Editing a minibinder against a Bacteriovoracales lipoprotein

The target was a putative lipoprotein from Bacteriovoracales.

Target sequence: MRALLLITTLLGLSSCFKTDADGNAYLFENNNRAVISFEFFNADSTLSWYFGIQNQVGTNATDVEGFNSSQYWCIENIYVDMKSGDVSGATFEVVLNDTPMGTPVGFPGGGANFGIAPGDQVKAKMDCSSCVNGYGTINFELGKCD

Starting binder sequence: STVYLNIPFDVEVEEAIAEIREILEEAGITTDIDLVENFFQQVKEGLYRIVVIPAVKMERNDEEGTILTTIEV

The two are predicted to dock like this:
């Protein structure tokens, strides 16, 4: 029942083709968790990099298409999963509506507390002065805002 | 103005970069050609679908087997 890496995975732990006996769609009523993932390849130290969906990368926030939120979320944590290379000196930052939020975290991640409203667009920013051919994912963990 | 280069996957990276460099130089655009080459190779390998760096955009088309390179001159 795993859906896409997008928001639908957590809304539909079971995507119901048919309704239950009372006509309700089969949804996870209290499951308000999701993860936004951005892949990065061959990270280096010369520029700030912006990552969008569908393996898009650019040197300006407006160069890539971000994740478009359809509901209220809070980004509660940033987690970076490095597959190869060395990005231990990098920082990773939430970009909301083309604006970096100003609180980057170091590898492998850190806590966050950023509200997202319907219609907001989320991207990732990476800066590194000493990265070596980094490959991995930047993950923003979403939950209910406190 | 915009120059479009639709470069098949079987074109050698060195040859593609030579063409891109010539266009940039004729237009007087300063760019990091090593960065362009590195990302062109990554798009050719399928690591990125779209790369946007100063003056140059690259987009992989798997159906056509091409990299559409767009240069703003």
């Amino acid at each position: 029942m795993r859906a896409l890496l997008l928001i639908t995975t957590l809304l539909g732990l079971s995507s119901c083709f048919k309704t239950d006996a009372d006509g309700n769609a089969y949804l996870f009523e209290n499951n308000n968790r999701a993860v936004i993932s951005f892949e990065f390849f061959n990270a280096d130290s010369t520029l700030s990099w912006y990552f969008g969906i569908q393996n898009q990368v650019g040197t300006n926030a407006t160069d890539v298409e971000g994740f478009n939120s359809s509901q209220y979320w809070c980004i509660e944590n940033i987690y970076v999963d490095m597959k190869s290379g060395d990005v231990s000196g990098a920082t990773f930052e939430v970009v909301l509506n083309d604006t970096p939020m100003g609180t980057p975290v170091g590898f492998p991640g850190g806590g966050a507390n950023f509200g997202i409203a319907p219609g907001d667009q989320v991207k990732a920013k990476m800066d590194c002065s000493s990265c070596v051919n980094g490959y991995g994912t930047i993950n923003f963990e979403l939950g209910k805002c406190d | 103005s915009t120059v479009y280069l639709n470069i098949p996957f079987d074109v050698e990276v060195e040859e593609a970069i030579a063409e891109i460099r010539e266009i940039l130089e004729e237009a007087g655009i300063t760019t990091d050609i090593d960065l362009v080459e590195n990302f062109f190779q990554q798009v050719k390998e399928g690591l990125y679908r779209i790369v946007v760096i100063p003056a140059v955009k690259m987009e992989r088309n798997d159906e056509e087997g091409t990299i559409l390179t767009t240069i703003e001159v």

Every structure and every shift in binding described here came from computation, not from measurement.

The first trial made three edits to the binder: Q to H at position 42, V to R at position 51 and I to T at position 53. The variant ranked far lower than the starting design, which served as the baseline. Binder Q42 had rested against target N42, while V51 and I53, on the binder's second strand, had covered target V57 and W49. The variant could not be placed reliably on the target. Putting charged and polar groups against two hydrophobic residues was a plausible cause, though no single edit could be blamed.

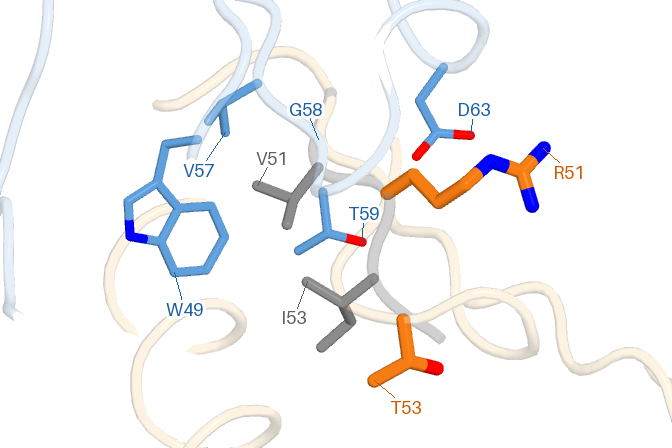
V to R at position 51 and I to T at position 53, overlaid on the baseline pose near target W49 and V57, with old side chains gray, new ones orange and target residues blue. In every panel, a dashed line is a polar contact in that particular model; the text goes by what most predictions agree on, which may be fewer bonds.

The next trial changed I to F at position 50, on the same strand, and was predicted to diminish binding sharply. Binder I50 had leaned on target Q56 and made a backbone hydrogen bond with target V57. No dependable binding geometry emerged with F50, perhaps because a rigid ring was too bulky for a spot where the two backbones met.

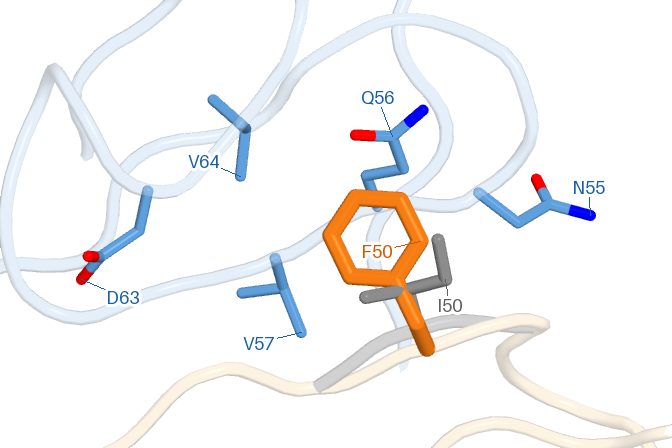
I to F at position 50, overlaid on the baseline pose near target Q56, V57 and D63.

Changing L to R at position 47 also brought a large predicted loss. Binder L47 sat in the loop before the second strand and lay against target F41. The arginine variant had no trustworthy placement, so its contacts were unknown. Its charged guanidinium group may have been a poor substitute for leucine beside that ring.

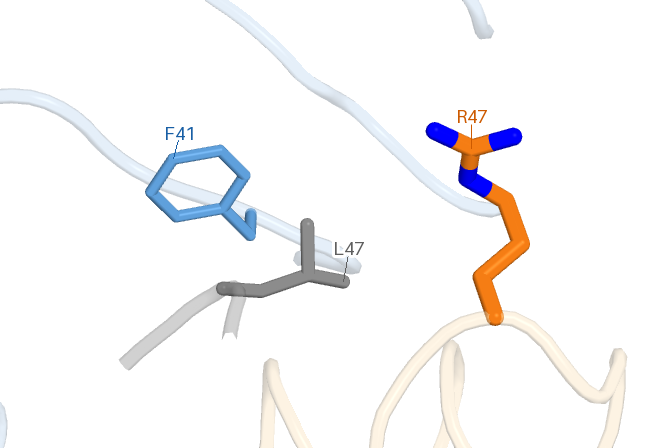
L to R at position 47, overlaid on the baseline pose beside target F41.

The fourth trial combined L to W at position 35, L to H at position 47 and R to Y at position 49. It ranked worse. Binder L35, on the second helix, had touched target W49, and L47 had touched target F41. Binder R49 had hydrogen-bonded to target Q54 and paired its backbone with target N55. Three new rings may have been hard to accommodate, but the modelled complex was too uncertain to show which mattered.

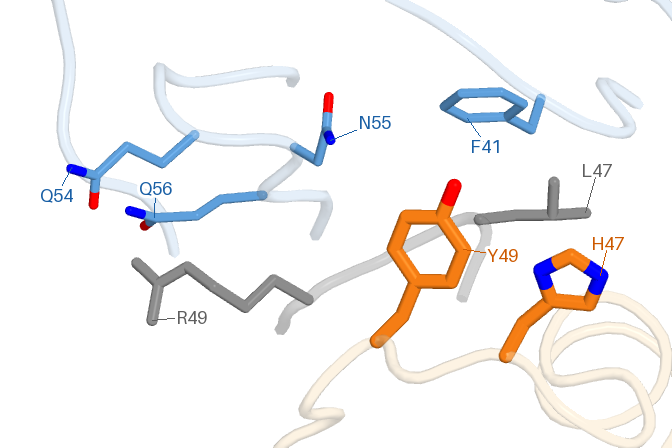
R to Y at position 49 and L to H at position 47, overlaid on the baseline pose near target F41, Q54 and N55.

A single edit in the loop, R to E at position 49, was expected to hurt. It shortened the side chain that had reached target Q54 and reversed its charge, and the variant found no clear way to dock. Glutamate cannot donate hydrogen bonds as arginine does, which may have counted against it.

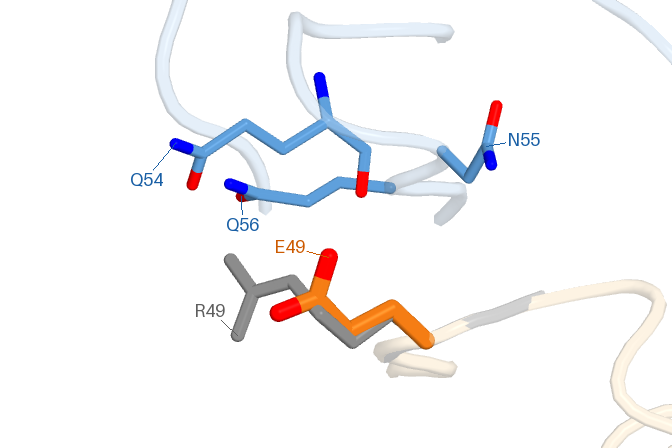
R to E at position 49, overlaid on the baseline pose near target Q54, N55 and Q56.

The sixth trial changed I to K at position 50, and it ranked higher. Like isoleucine, the lysine lay along target Q56 and kept the backbone bond to target V57. It also added hydrogen bonds to Q56 and to the backbone of target D63. Its slim carbon chain apparently preserved the packing while its amine reached polar partners. This design became the baseline.

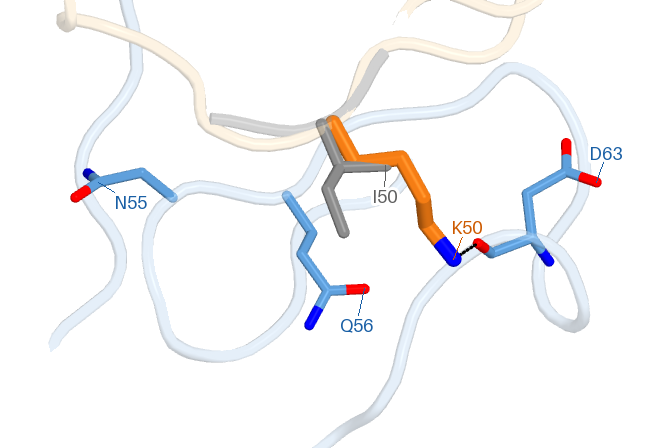
I to K at position 50, with target N55, Q56 and D63.

Next came Q to M at position 42, L to D at position 47 and V to Y at position 52, which together ranked far worse. In the baseline, binder Q42 only grazed target F41 and N42, and L47 covered F41. Binder V52 made backbone bonds with target V57 and T59 and sat against target D63. The variant's position was unresolved. An acid beside F41 or a large ring on the paired strand could each have been responsible.

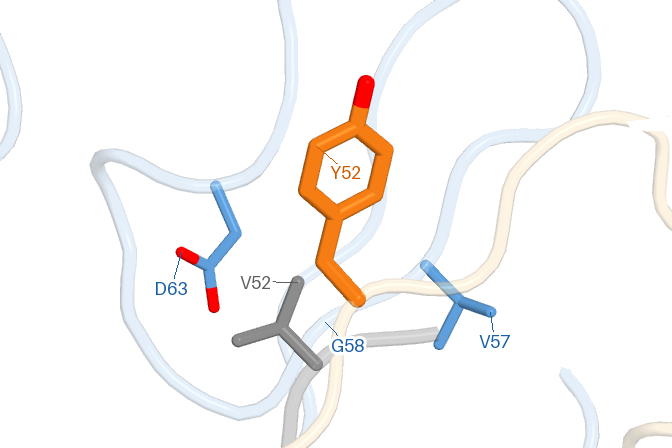
V to Y at position 52, with target V57, G58 and D63.

On the second helix, F to Y at position 39 was predicted to boost binding. Both rings packed against target W49, so the contacts did not explain the gain. Tyrosine keeps the aromatic surface and adds a hydroxyl, which might have suited the polar surroundings of that patch. Y39 joined K50 in the baseline.

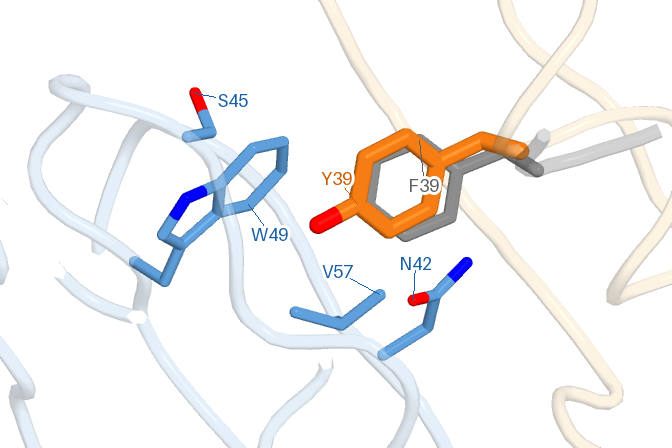
F to Y at position 39, with target N42, S45, W49 and V57.

The ninth trial changed Y to S at position 48, R to T at position 49 and V to M at position 51. The result was a large predicted loss. Binder Y48 had contacted target F41, F51, N55 and V57 and hydrogen-bonded to the backbone of F41. Binder R49 had met target Q54 and N55, and V51 had met target V57. No convincing complex was found for the variant. Serine could hardly fill the space of tyrosine, making it a natural suspect, but that edit was not tested alone.

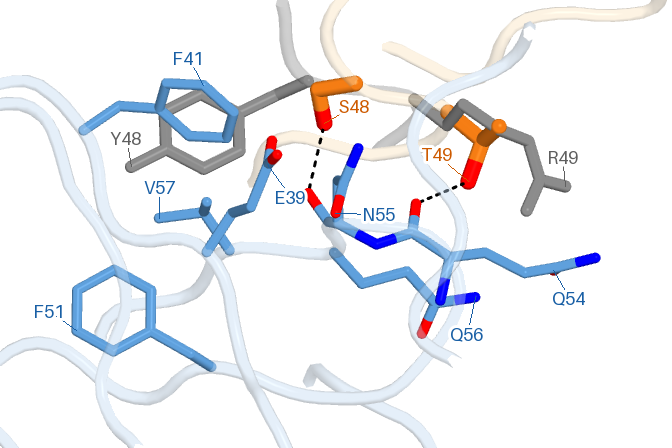
Y to S at position 48 and R to T at position 49, with target F41, F51, Q54, N55 and V57.

With I to V at position 53, the design ranked about the same. Valine is one carbon smaller but still reached target W49, suggesting that this contact tolerated a smaller hydrophobic group. The baseline kept I53.

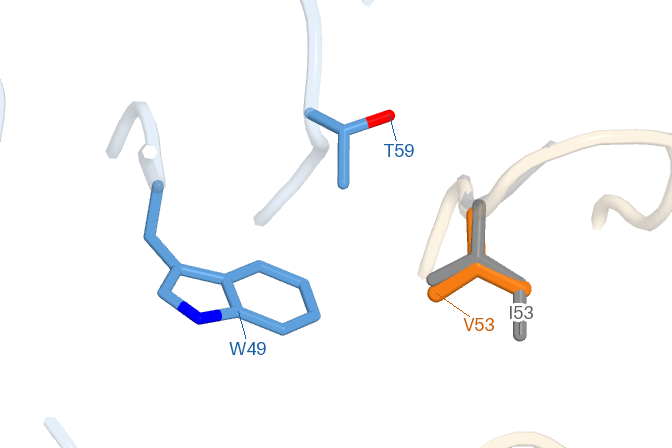
I to V at position 53, with target W49 and T59.

The following trial, K to Y at position 50, was expected to hurt badly. It removed the amine that had bonded to target Q56 and the backbone of D63, and left no reliable pose. Phenylalanine had also fared poorly here, so the trouble probably involved the ring's shape as well as the missing bonds.

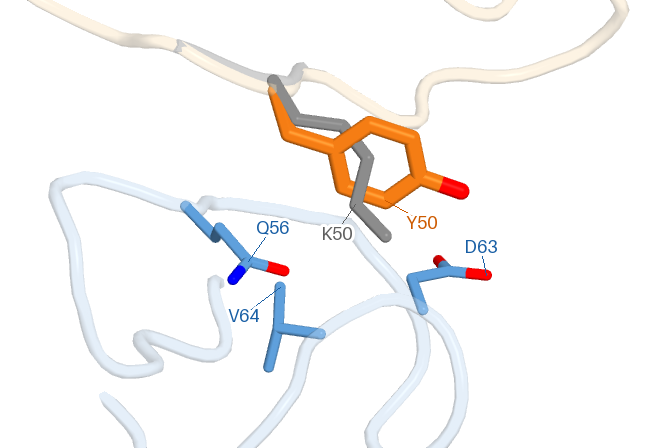
K to Y at position 50, overlaid on the baseline pose near target Q56, D63 and V64.

Pairing Y to E at position 39 with K to R at position 50 ranked far lower. The first edit replaced the ring against target W49 with an acid, and the second put a broader charged group where lysine had met target Q56 and D63. The new contacts could not be modelled with confidence. Losing the aromatic packing seemed costly, but whether arginine alone would be tolerated remained open.

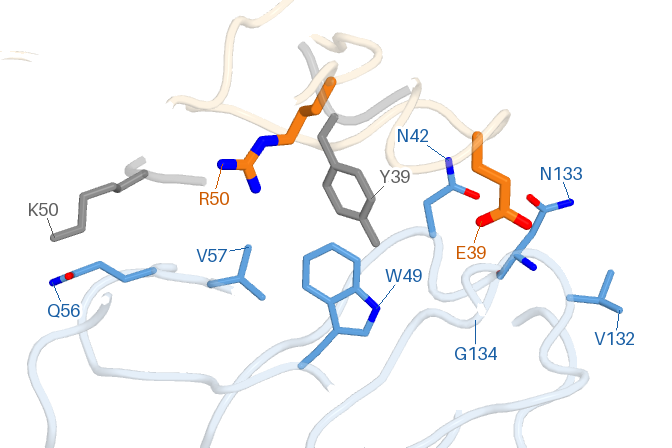
K to R at position 50 and Y to E at position 39, overlaid on the baseline pose near target N42, W49, Q56 and V57.

The thirteenth trial changed Q to L at position 42 and R to N at position 49, for a predicted gain. Binder L42, like the glutamine, only brushed target F41 and N42. Binder N49 kept the backbone pairing with target N55 and hydrogen-bonded to the backbone of target Q54, a residue that R49 had merely rested against in the baseline. Meanwhile, binder K50 lost its hydrogen bond to target Q56. The short amide may have fitted the loop well, though the two edits could not be separated. Both were carried forward.

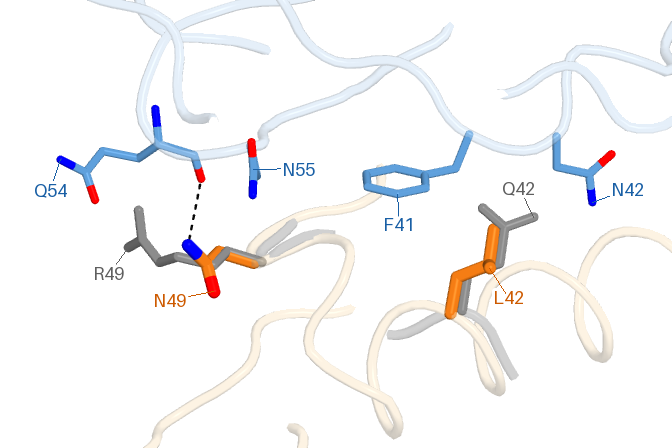
R to N at position 49 and Q to L at position 42, with target F41, N42, Q54 and N55.

On the binder's third strand, M to L at position 58 ranked far worse. Neither side chain made lasting contact with the target. Elsewhere, binder Y39 gained a hydrogen bond to the backbone of target F41, and binder N38 lost its bond to target N42. That exchange did not readily explain so large a drop, and an indirect effect on the binder's fold was possible.

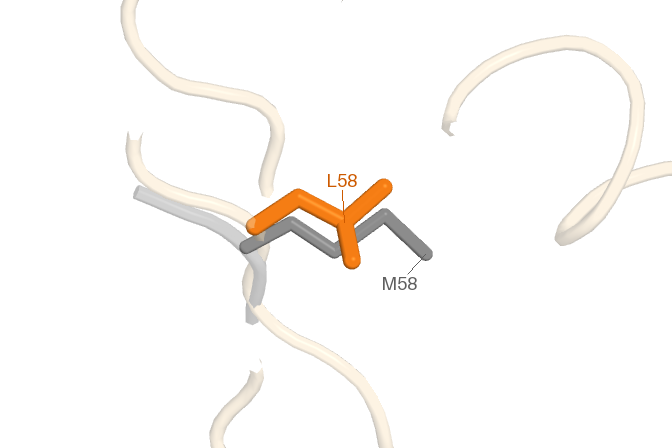
M to L at position 58, with no target residue near enough to be drawn.

Changing N to H at position 38, on the second helix, left predicted binding essentially unchanged. The asparagine's hydrogen bond to target N42 gave way to histidine packing against target A43, apparently an even trade. The baseline kept N38.

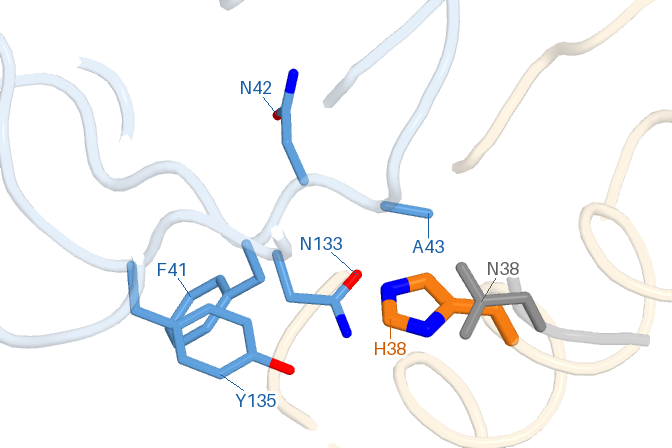
N to H at position 38, with target F41, N42 and A43.

The sixteenth trial combined E to S at position 12, L to K at position 47 and I to L at position 53. It ranked better, and all three edits were kept. Binder position 12, in a loop, had no persistent target contact before or after. Binder K47 preserved leucine's packing on target F41 and its backbone hydrogen bond to target N55, presumably using its carbon chain to cover the ring. Binder L53 still met target W49, while N38 lost its bond to target N42. These contacts offered no clear reason for the gain and singled out none of the edits.

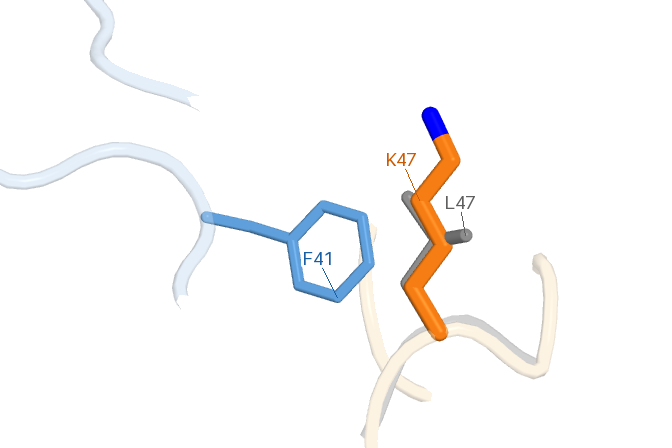
L to K at position 47, beside target F41.

That design was the best overall, ranking far higher than the start with a confidently predicted interface. It carried S12, Y39, L42, K47, N49, K50 and L53.

Final binder sequence: STVYLNIPFDVSVEEAIAEIREILEEAGITTDIDLVENYFQLVKEGKYNKVVLPAVKMERNDEEGTILTTIEV

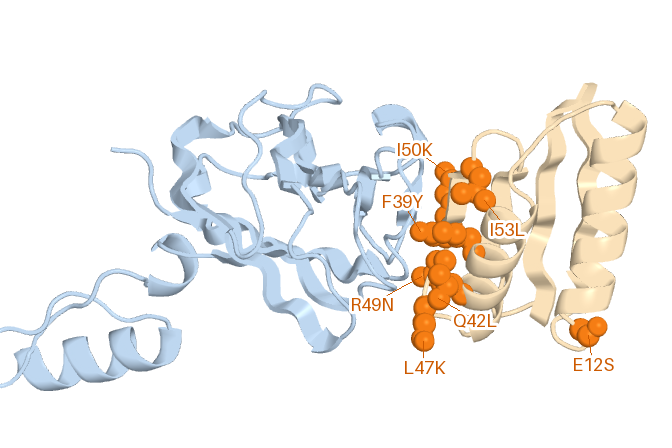
The whole final complex, with the target pale blue, the binder pale orange and side chains that differ from the start as orange spheres.

For this target, the predictions favored a binder that paired the backbone of positions 49, 50 and 52 with target N55, V57 and T59, and covered the neighboring hydrophobic residues. Binder L35, Y39 and L53 met target W49, with tyrosine preferred to phenylalanine at 39 and aliphatic side chains accepted at 53. Binder Y48 spanned target F41, F51 and V57, with L42 and K47 also on F41. Small valines remained at 51 and 52, although replacements there and at 48 were tried only alongside other edits.

At binder position 50 the predictions favored lysine, slender with a polar tip. Leucine or lysine served at 47, and asparagine or arginine at 49. They argued against aromatic rings at 50, arginine at 47, glutamate at 49 and leucine in place of M58, and against combinations that put charged or small polar groups where Y39, Y48, V51 or I53 had covered the target's hydrophobic surface.